# Tuning a minibinder against a Lactiplantibacillus phage protein

The starting design is a 73-residue minibinder that lays its first two helices against a helical surface of a Lactiplantibacillus phage protein.

Target sequence, possibly a single domain of the protein: MSDVIKLEVPSDSMTFEIGDKSYTVSFADKSFAVFTDQYNDIKMAEVKLQQELHHRSVELTDKEAQLEKDMINEPMTALDHKKQILQRRYLRMYDDIQNKYKLEAKERFYQLLDGMFGKNAGKELYHTCNDSMVVFAKVVAQIMINVEQHTDISDYRDKYLQSITELRKNEQ

Starting design: SISFLAFQMLSFEYIIKGEPIKDSNRKAYKTLYNIFKMALEKAEKEEGLTEEDKKIIEHAKEVLKKMKEKLNQ

Predicted structure:
């Protein structure tokens, strides 16, 4: 009769206590790279948001300068009034741009968290964050800090983020 | 809107902690600062603000002051 040898299979995983629930991520060979890439896509989308807001601010600056030229002989109160109208129009535009980003970012956060913790984890965590993208983004950032500290890939991440930073600088 | 203030503060806090604003970007950031200020002034006049909304508004005032200082560097 052969003996049965019991081997414990090591499991590289992390468990997070968030709200009143536990969320566990398991690190298979490819899953860490997938999570890192998904999170970097989220950070890339924020860079694109800031580039768009900056672009619109340049546009507004140019339009305000043109108003000053066009109204050089007008009272300052009339110029200020037209500037305020223009600024209110751009405020609505900025709000629309941010809202589009928030919807797209929320879907990316869902994909990341569902991949890490299982089906519907993203929606559960968003609700735990009181449906606040600001709180949600902070929670996801804390999760990813711990995930990245758990592995010895900090040098690779730093080099990748440095490359993204240089790309952002060159696109301006 | 209150949502605009909350989200834009994250970007401004990054700028405040970072390197001095490049001269080529200063005017565009000043314009964005002015839009944020206008949104804050409108938010202060809103009725029915929650306690969380009031906290966002108070934080936005702090960020506005620091951003003004950053723009003057």
């Amino acid at each position: 009769m052969s003996d049965v040898i019991k081997l414990e299979v090591p499991s590289d995983s992390m468990t997070f206590e968030i709200g009143d629930k536990s969320y566990t991520v398991s690190f298979a060979d490819k899953s860490f790279a997938v999570f890192t890439d998904q999170y970097n896509d989220i950070k890339m989308a924020e860079v694109k948001l800031q580039q768009e807001l900056h672009h619109r601010s340049v546009e507004l600056t140019d339009k305000e300068a043109q108003l000053e030229k066009d109204m050089i002989n007008e009272p300052m109160t009339a110029l200020d009034h037209k500037k305020q109208i223009l600024q209110r129009r751009y405020l609505r535009m900025y709000d629309d741009i941010q809202n589009k980003y928030k919807l797209e970012a929320k879907e990316r956060f869902y994909q990341l968290l569902d991949g890490m913790f299982g089906k519907n984890a993203g929606k559960e965590l968003y609700h735990t964050c009181n449906d606040s993208m600001v709180v949600f983004a902070k929670v996801v950032a804390q999760i990813m800090i711990n995930v990245e500290q758990h592995t010895d890939i900090s040098d690779y991440r730093d080099k990748y983020l440095q490359s993204i930073t240089e790309l952002r600088k060159n696109e301006q | 809107s209150i949502s605009f203030l909350a989200f834009q503060m994250l970007s401004f806090e990054y700028i405040i902690k970072g390197e001095p604003i490049k001269d080529s970007n200063r005017k565009a950031y000043k314009t964005l600062y002015n839009i944020f200020k206008m949104a804050l002034e409108k938010a202060e006049k809103e009725e029915g603000l929650t306690e969380e909304d009031k906290k966002i508004i108070e934080h936005a005032k702090e960020v506005l002051k620091k951003m003004k200082e950053k723009l003057n560097q």

From helix 1, the binder's Phe4 and Phe7 pack around the target's Gln98, while Gln8 hydrogen-bonds to it. From helix 2, Leu32, Ile35, Met38 and Ala39 cover a patch centered on the target's Leu91 and Tyr94.

Every structure here is a model, and every binding outcome is predicted from a modeled interface rather than measured. Each mutant is compared with its parent, the best design up to that point.

## 1. F7Y/Y29D

With F7Y/Y29D, predicted binding is weaker. In the parent, the binder's Phe7 packs against the target's Gln98, Tyr101, Lys102 and Val134, while Tyr29 only grazes His54. The mutant cannot be placed reliably, and either the added hydroxyl or the new charge could be responsible.

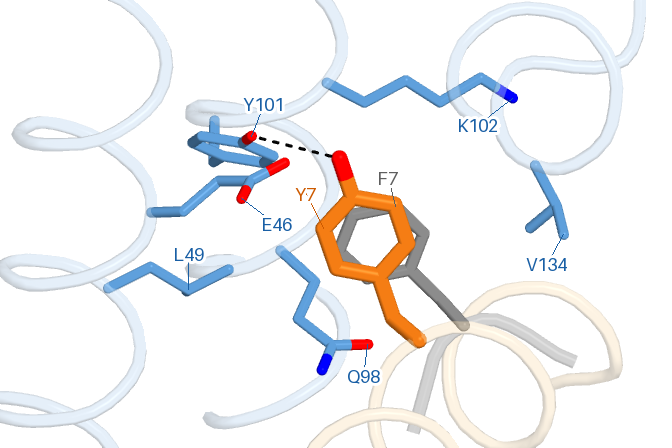
F7Y beside target Gln98, Tyr101, Lys102 and Val134, with the old side chain gray, the new one orange and target residues blue. Each close-up shows one of several predicted models, with close polar atoms joined by dashes; the text counts only contacts that most of the models share.

## 2. M38L

M38L leaves predicted binding about the same. Leucine rests on the target's Gln87, Arg88 and Leu91 just as methionine does, suggesting that either nonpolar shape serves this part of helix 2.

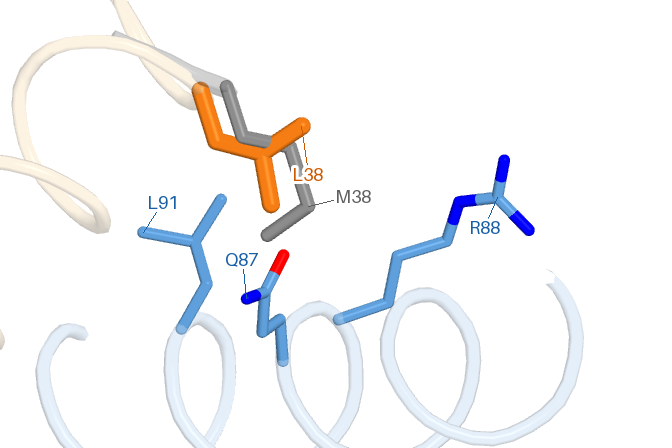
M38L with target Gln87, Arg88 and Leu91.

## 3. M38Q

M38Q weakens predicted binding, and its pose is uncertain. Glutamine is close to methionine in length but ends in a polar amide, probably a poor partner for the target's Leu91 and the hydrocarbon stretches of Gln87 and Arg88.

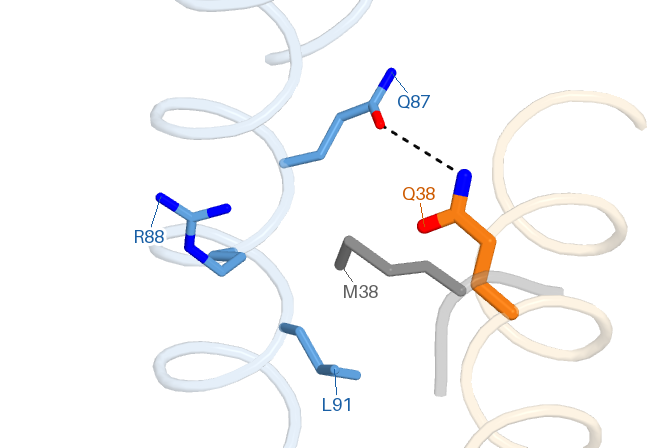
M38Q among target Gln87, Arg88 and Leu91.

## 4. S1A/L32F

For S1A/L32F, predicted binding is weaker, with no dependable pose. Alanine lacks the hydroxyl that the binder's Ser1 offers to target Asp95, and phenylalanine may crowd the spot where Leu32 meets target Tyr94. The two effects cannot be separated.

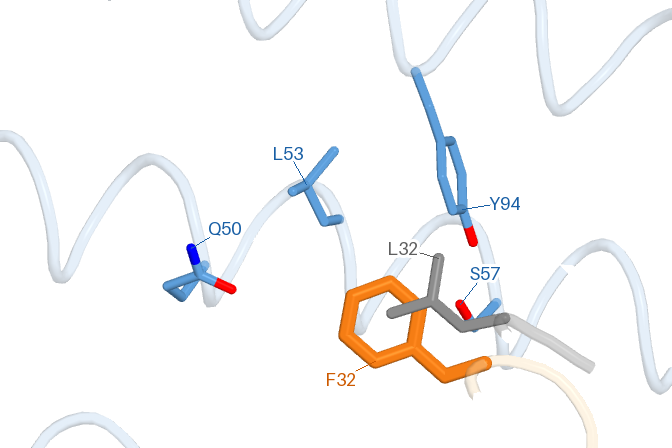
L32F near target Gln50, Leu53, Ser57 and Tyr94.

## 5. Y29H

Y29H makes predicted binding stronger and becomes the parent. Where tyrosine merely brushes the target's His54, histidine hydrogen-bonds to the backbone of Glu171 and Gln172 at the target's C-terminus. The binder's Tyr14 also gains packing on Arg168, and the backbones of Ile15 and Glu19 hydrogen-bond to Gln172. Engaging this tail may account for the gain, although chain ends are often mobile.

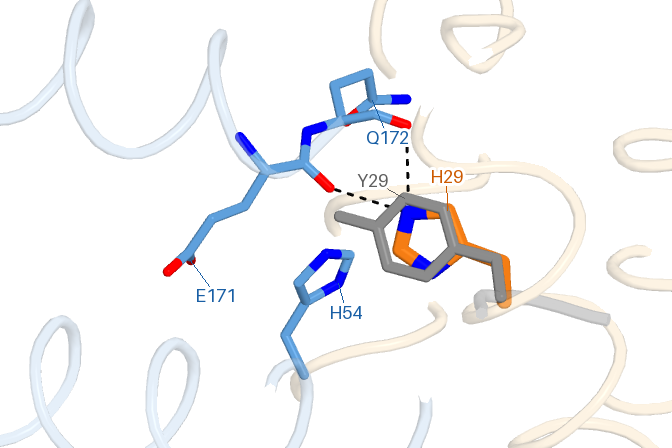
Y29H with target His54, Glu171 and Gln172.

## 6. A28T

After A28T, predicted binding is essentially unchanged. Threonine keeps alanine's contact with target Ser57 and reaches Val58, while the binder's Ile15 picks up Gln172. Meanwhile, its Phe7 trades Tyr101 and Lys102 for Gln50 and Leu53, and Ser3 loses a backbone hydrogen bond to Lys102. Gains and losses seem to cancel.

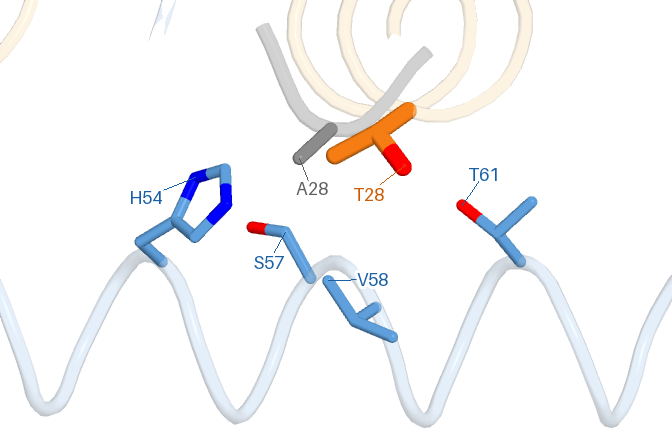
A28T beside target His54, Ser57, Val58 and Thr61.

## 7. F7D/A39Y

Predicted binding for F7D/A39Y is far weaker, and the mutant finds no convincing placement. A short, charged aspartate replaces the ring lying against the target's Leu49, Gln98, Tyr101 and Lys102, while a bulky tyrosine replaces the methyl touching Leu91. Lost packing, crowding or both could be the cause.

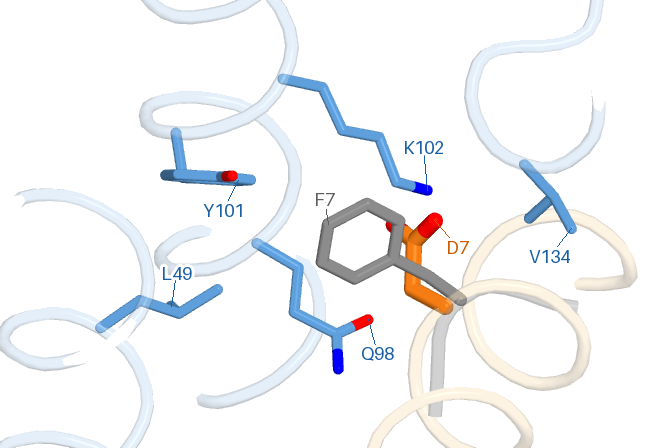
F7D laid onto the parent's pose, near target Leu49, Gln98, Tyr101 and Lys102.

## 8. Q8E

Q8E gives much weaker predicted binding and no trustworthy pose. The binder's Gln8 hydrogen-bonds to the target's Gln98. Glutamate has nearly the same shape but is charged and normally cannot donate a hydrogen bond, so this site likely needs the neutral amide.

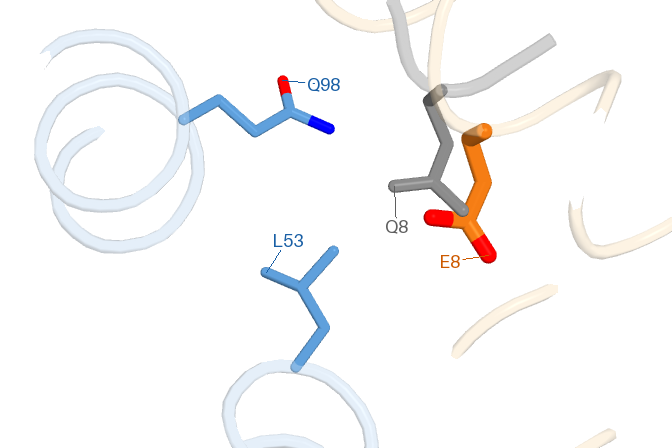
Q8E with target Leu53 and Gln98.

## 9. L32A

With L32A, predicted binding weakens and the binder's placement becomes unclear. Alanine is probably too short to reproduce leucine's packing on target Tyr94. Together with S1A/L32F, this suggests a preference for a medium-sized side chain, though only the alanine is tested alone.

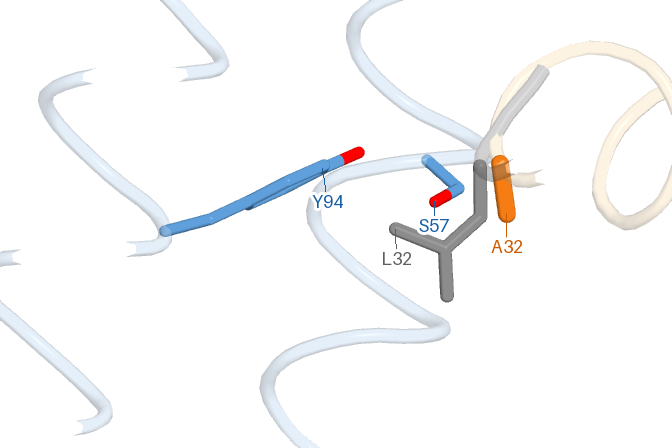
L32A near target Ser57 and Tyr94.

## 10. Y14Q/K27H

Y14Q/K27H has little effect on predicted binding. The binder's Gln14 gives up tyrosine's packing on Arg168, His27 only skims the Thr61 that lysine rests on, and Ser3 loses its backbone hydrogen bond to Lys102. These contacts appear to contribute little, and the parent stays.

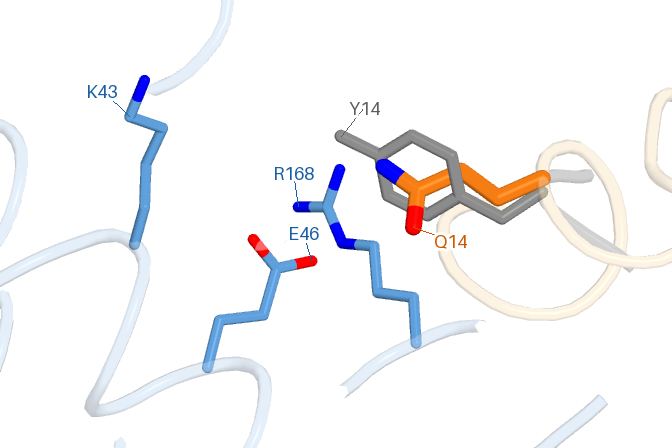
Y14Q with target Lys43, Glu46 and Arg168.

## 11. I21D

I21D leaves predicted binding far weaker, without a reliable pose. The binder's Ile21 sits in a loop and hardly reaches target Gln172, so its contacts do not explain the drop. Isoleucine may instead support the binder's own fold.

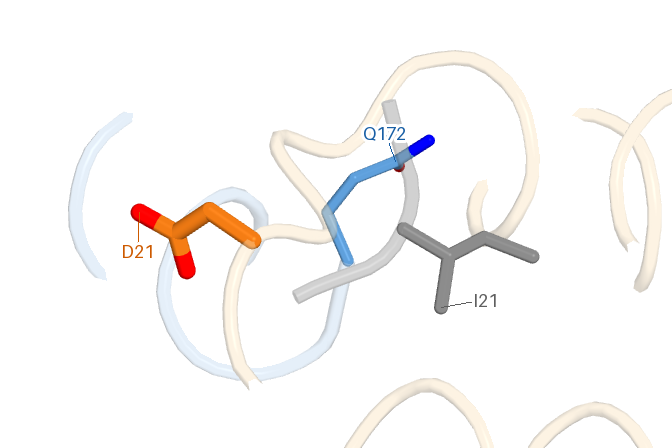
I21D laid onto the parent's pose, beside target Gln172.

## 12. F7Y

F7Y on its own weakens predicted binding. Tyrosine keeps the target's Gln98, Tyr101 and Lys102 but exchanges Leu49 for Met133. The binder's Ser3 also loses its backbone hydrogen bond to Lys102, and Asn25 its bond to the backbone of Asn170. The hydroxyl may shift the ring from its preferred seat, and could have contributed to the F7Y/Y29D result.

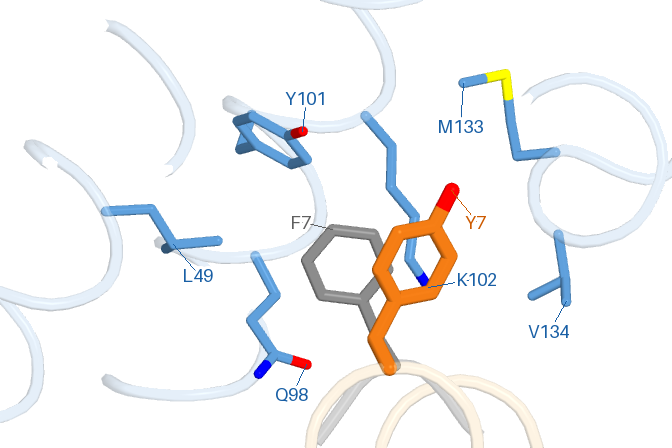
F7Y among target Leu49, Gln98, Tyr101, Lys102 and Met133.

## 13. A6S/L10F

Predicted binding holds steady with A6S/L10F. In the parent, the binder's Ala6 grazes target Val134 and Leu10 packs on it. Serine makes no lasting contact, and phenylalanine only brushes Glu46, Val134 and Lys138. This edge of helix 1 seems tolerant.

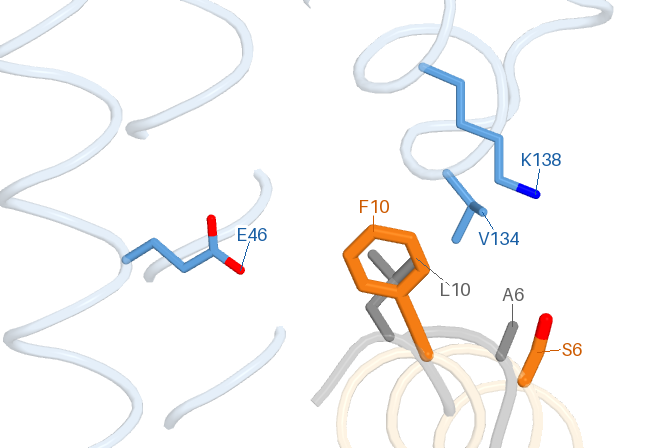
A6S/L10F with target Glu46, Val134 and Lys138.

## 14. S3A/F7H

For S3A/F7H, predicted binding is much weaker and the pose unresolved. Alanine removes the binder's side-chain hydrogen bond to target Lys102, and histidine puts a smaller, polar ring against Leu49 and Tyr101. Neither substitution is isolated, but the result agrees with position 7 preferring a nonpolar ring.

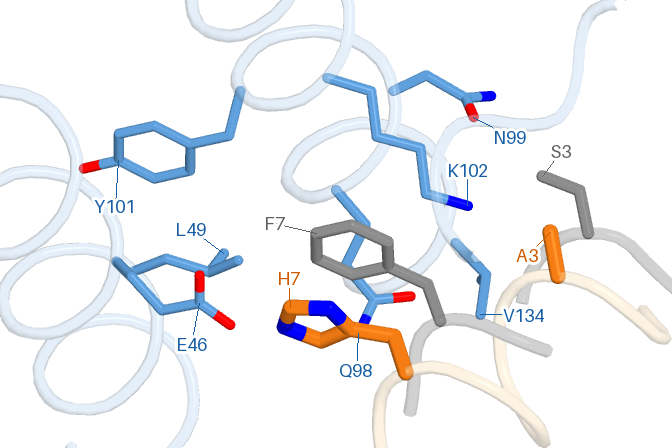
S3A/F7H near target Leu49, Gln98, Tyr101 and Lys102.

## 15. I35V

I35V makes predicted binding far stronger and is carried forward. Valine, one carbon smaller, keeps the target's Gln87, Leu91 and Tyr94 and lets go of Leu60. No new contact explains the gain; perhaps the shorter side chain relieves crowding and lets helix 2 settle better.

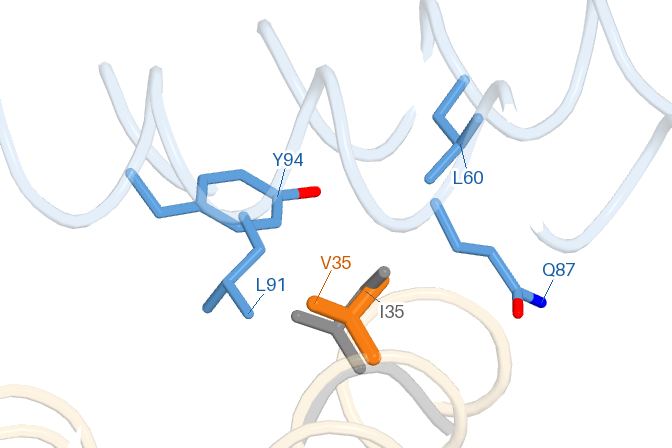
I35V with target Leu60, Gln87, Leu91 and Tyr94.

## 16. Y14Q/K42E

With Y14Q/K42E, predicted binding is stronger, and both substitutions enter the parent. The binder's Lys42 has no steady partner, whereas glutamate forms a salt bridge with target Arg88. Gln14 again forfeits the packing on Arg168. The charge reversal is the likelier source of the gain, though it is not tested alone.

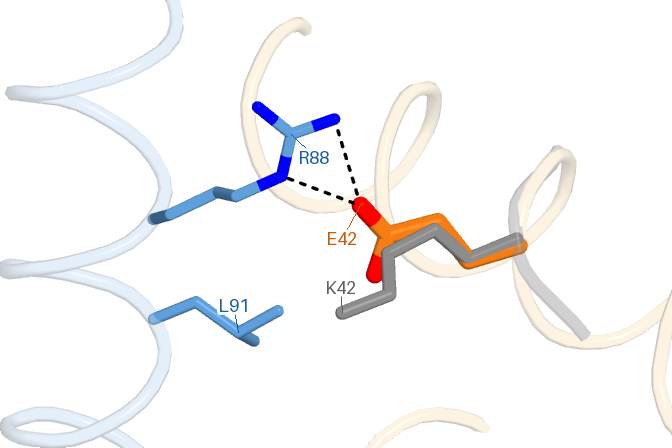
K42E beside target Arg88 and Leu91.

## 17. Q8M/M38L

Q8M/M38L yields weaker predicted binding, so the parent stays. Methionine swaps the hydrogen bond to target Gln98 for packing on Leu53, Leu38 shifts from Leu91 toward Gln84, and the binder's Phe4 gains Asp95. Since M38L alone is neutral in an earlier parent, losing the Gln8 amide is the more probable cause, consistent with Q8E.

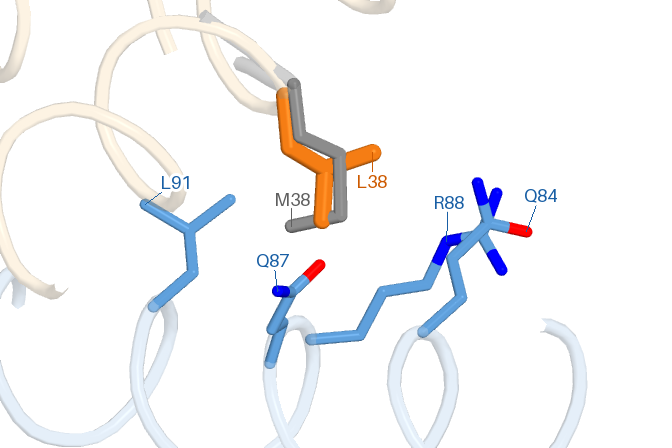
M38L with target Gln84, Gln87, Arg88 and Leu91.

## What this target wants

The best design carries Y14Q/Y29H/I35V/K42E, with a confidently modeled interface and far stronger predicted binding than the start.

Final design: SISFLAFQMLSFEQIIKGEPIKDSNRKAHKTLYNVFKMALEEAEKEEGLTEEDKKIIEHAKEVLKKMKEKLNQ

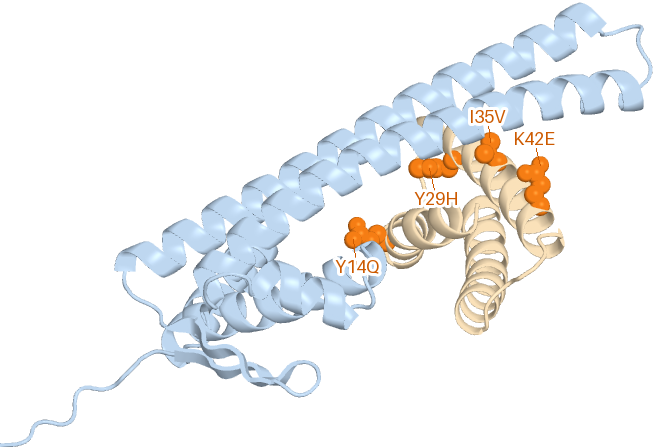
The final complex, with the target pale blue, the binder pale orange and side chains that differ from the start as orange spheres.

On helix 1, the predictions favor phenylalanine at position 7, against the target's Leu49, Tyr101 and Lys102, and a neutral amide at 8 for Gln98. Binder Phe4, Ser11 and Thr31 also keep contacts in the final model but are never varied.

On helix 2, they favor well-fitted nonpolar side chains over the target's Leu91 and Tyr94: leucine at 32, the compact valine at 35, methionine or perhaps leucine at 38, and probably a small residue at 39. An acid at 42 appears to suit target Arg88. Histidine is favored over tyrosine at 29, although its bonds to the target's tail are not among the final model's main contacts. Binder positions 6, 10, 14, 27 and 28 tolerate the changes tried.

The predictions argue against polar groups at 7 or 38, replacing the amide at 8, shrinking or probably enlarging Leu32, and putting aspartate at loop position 21.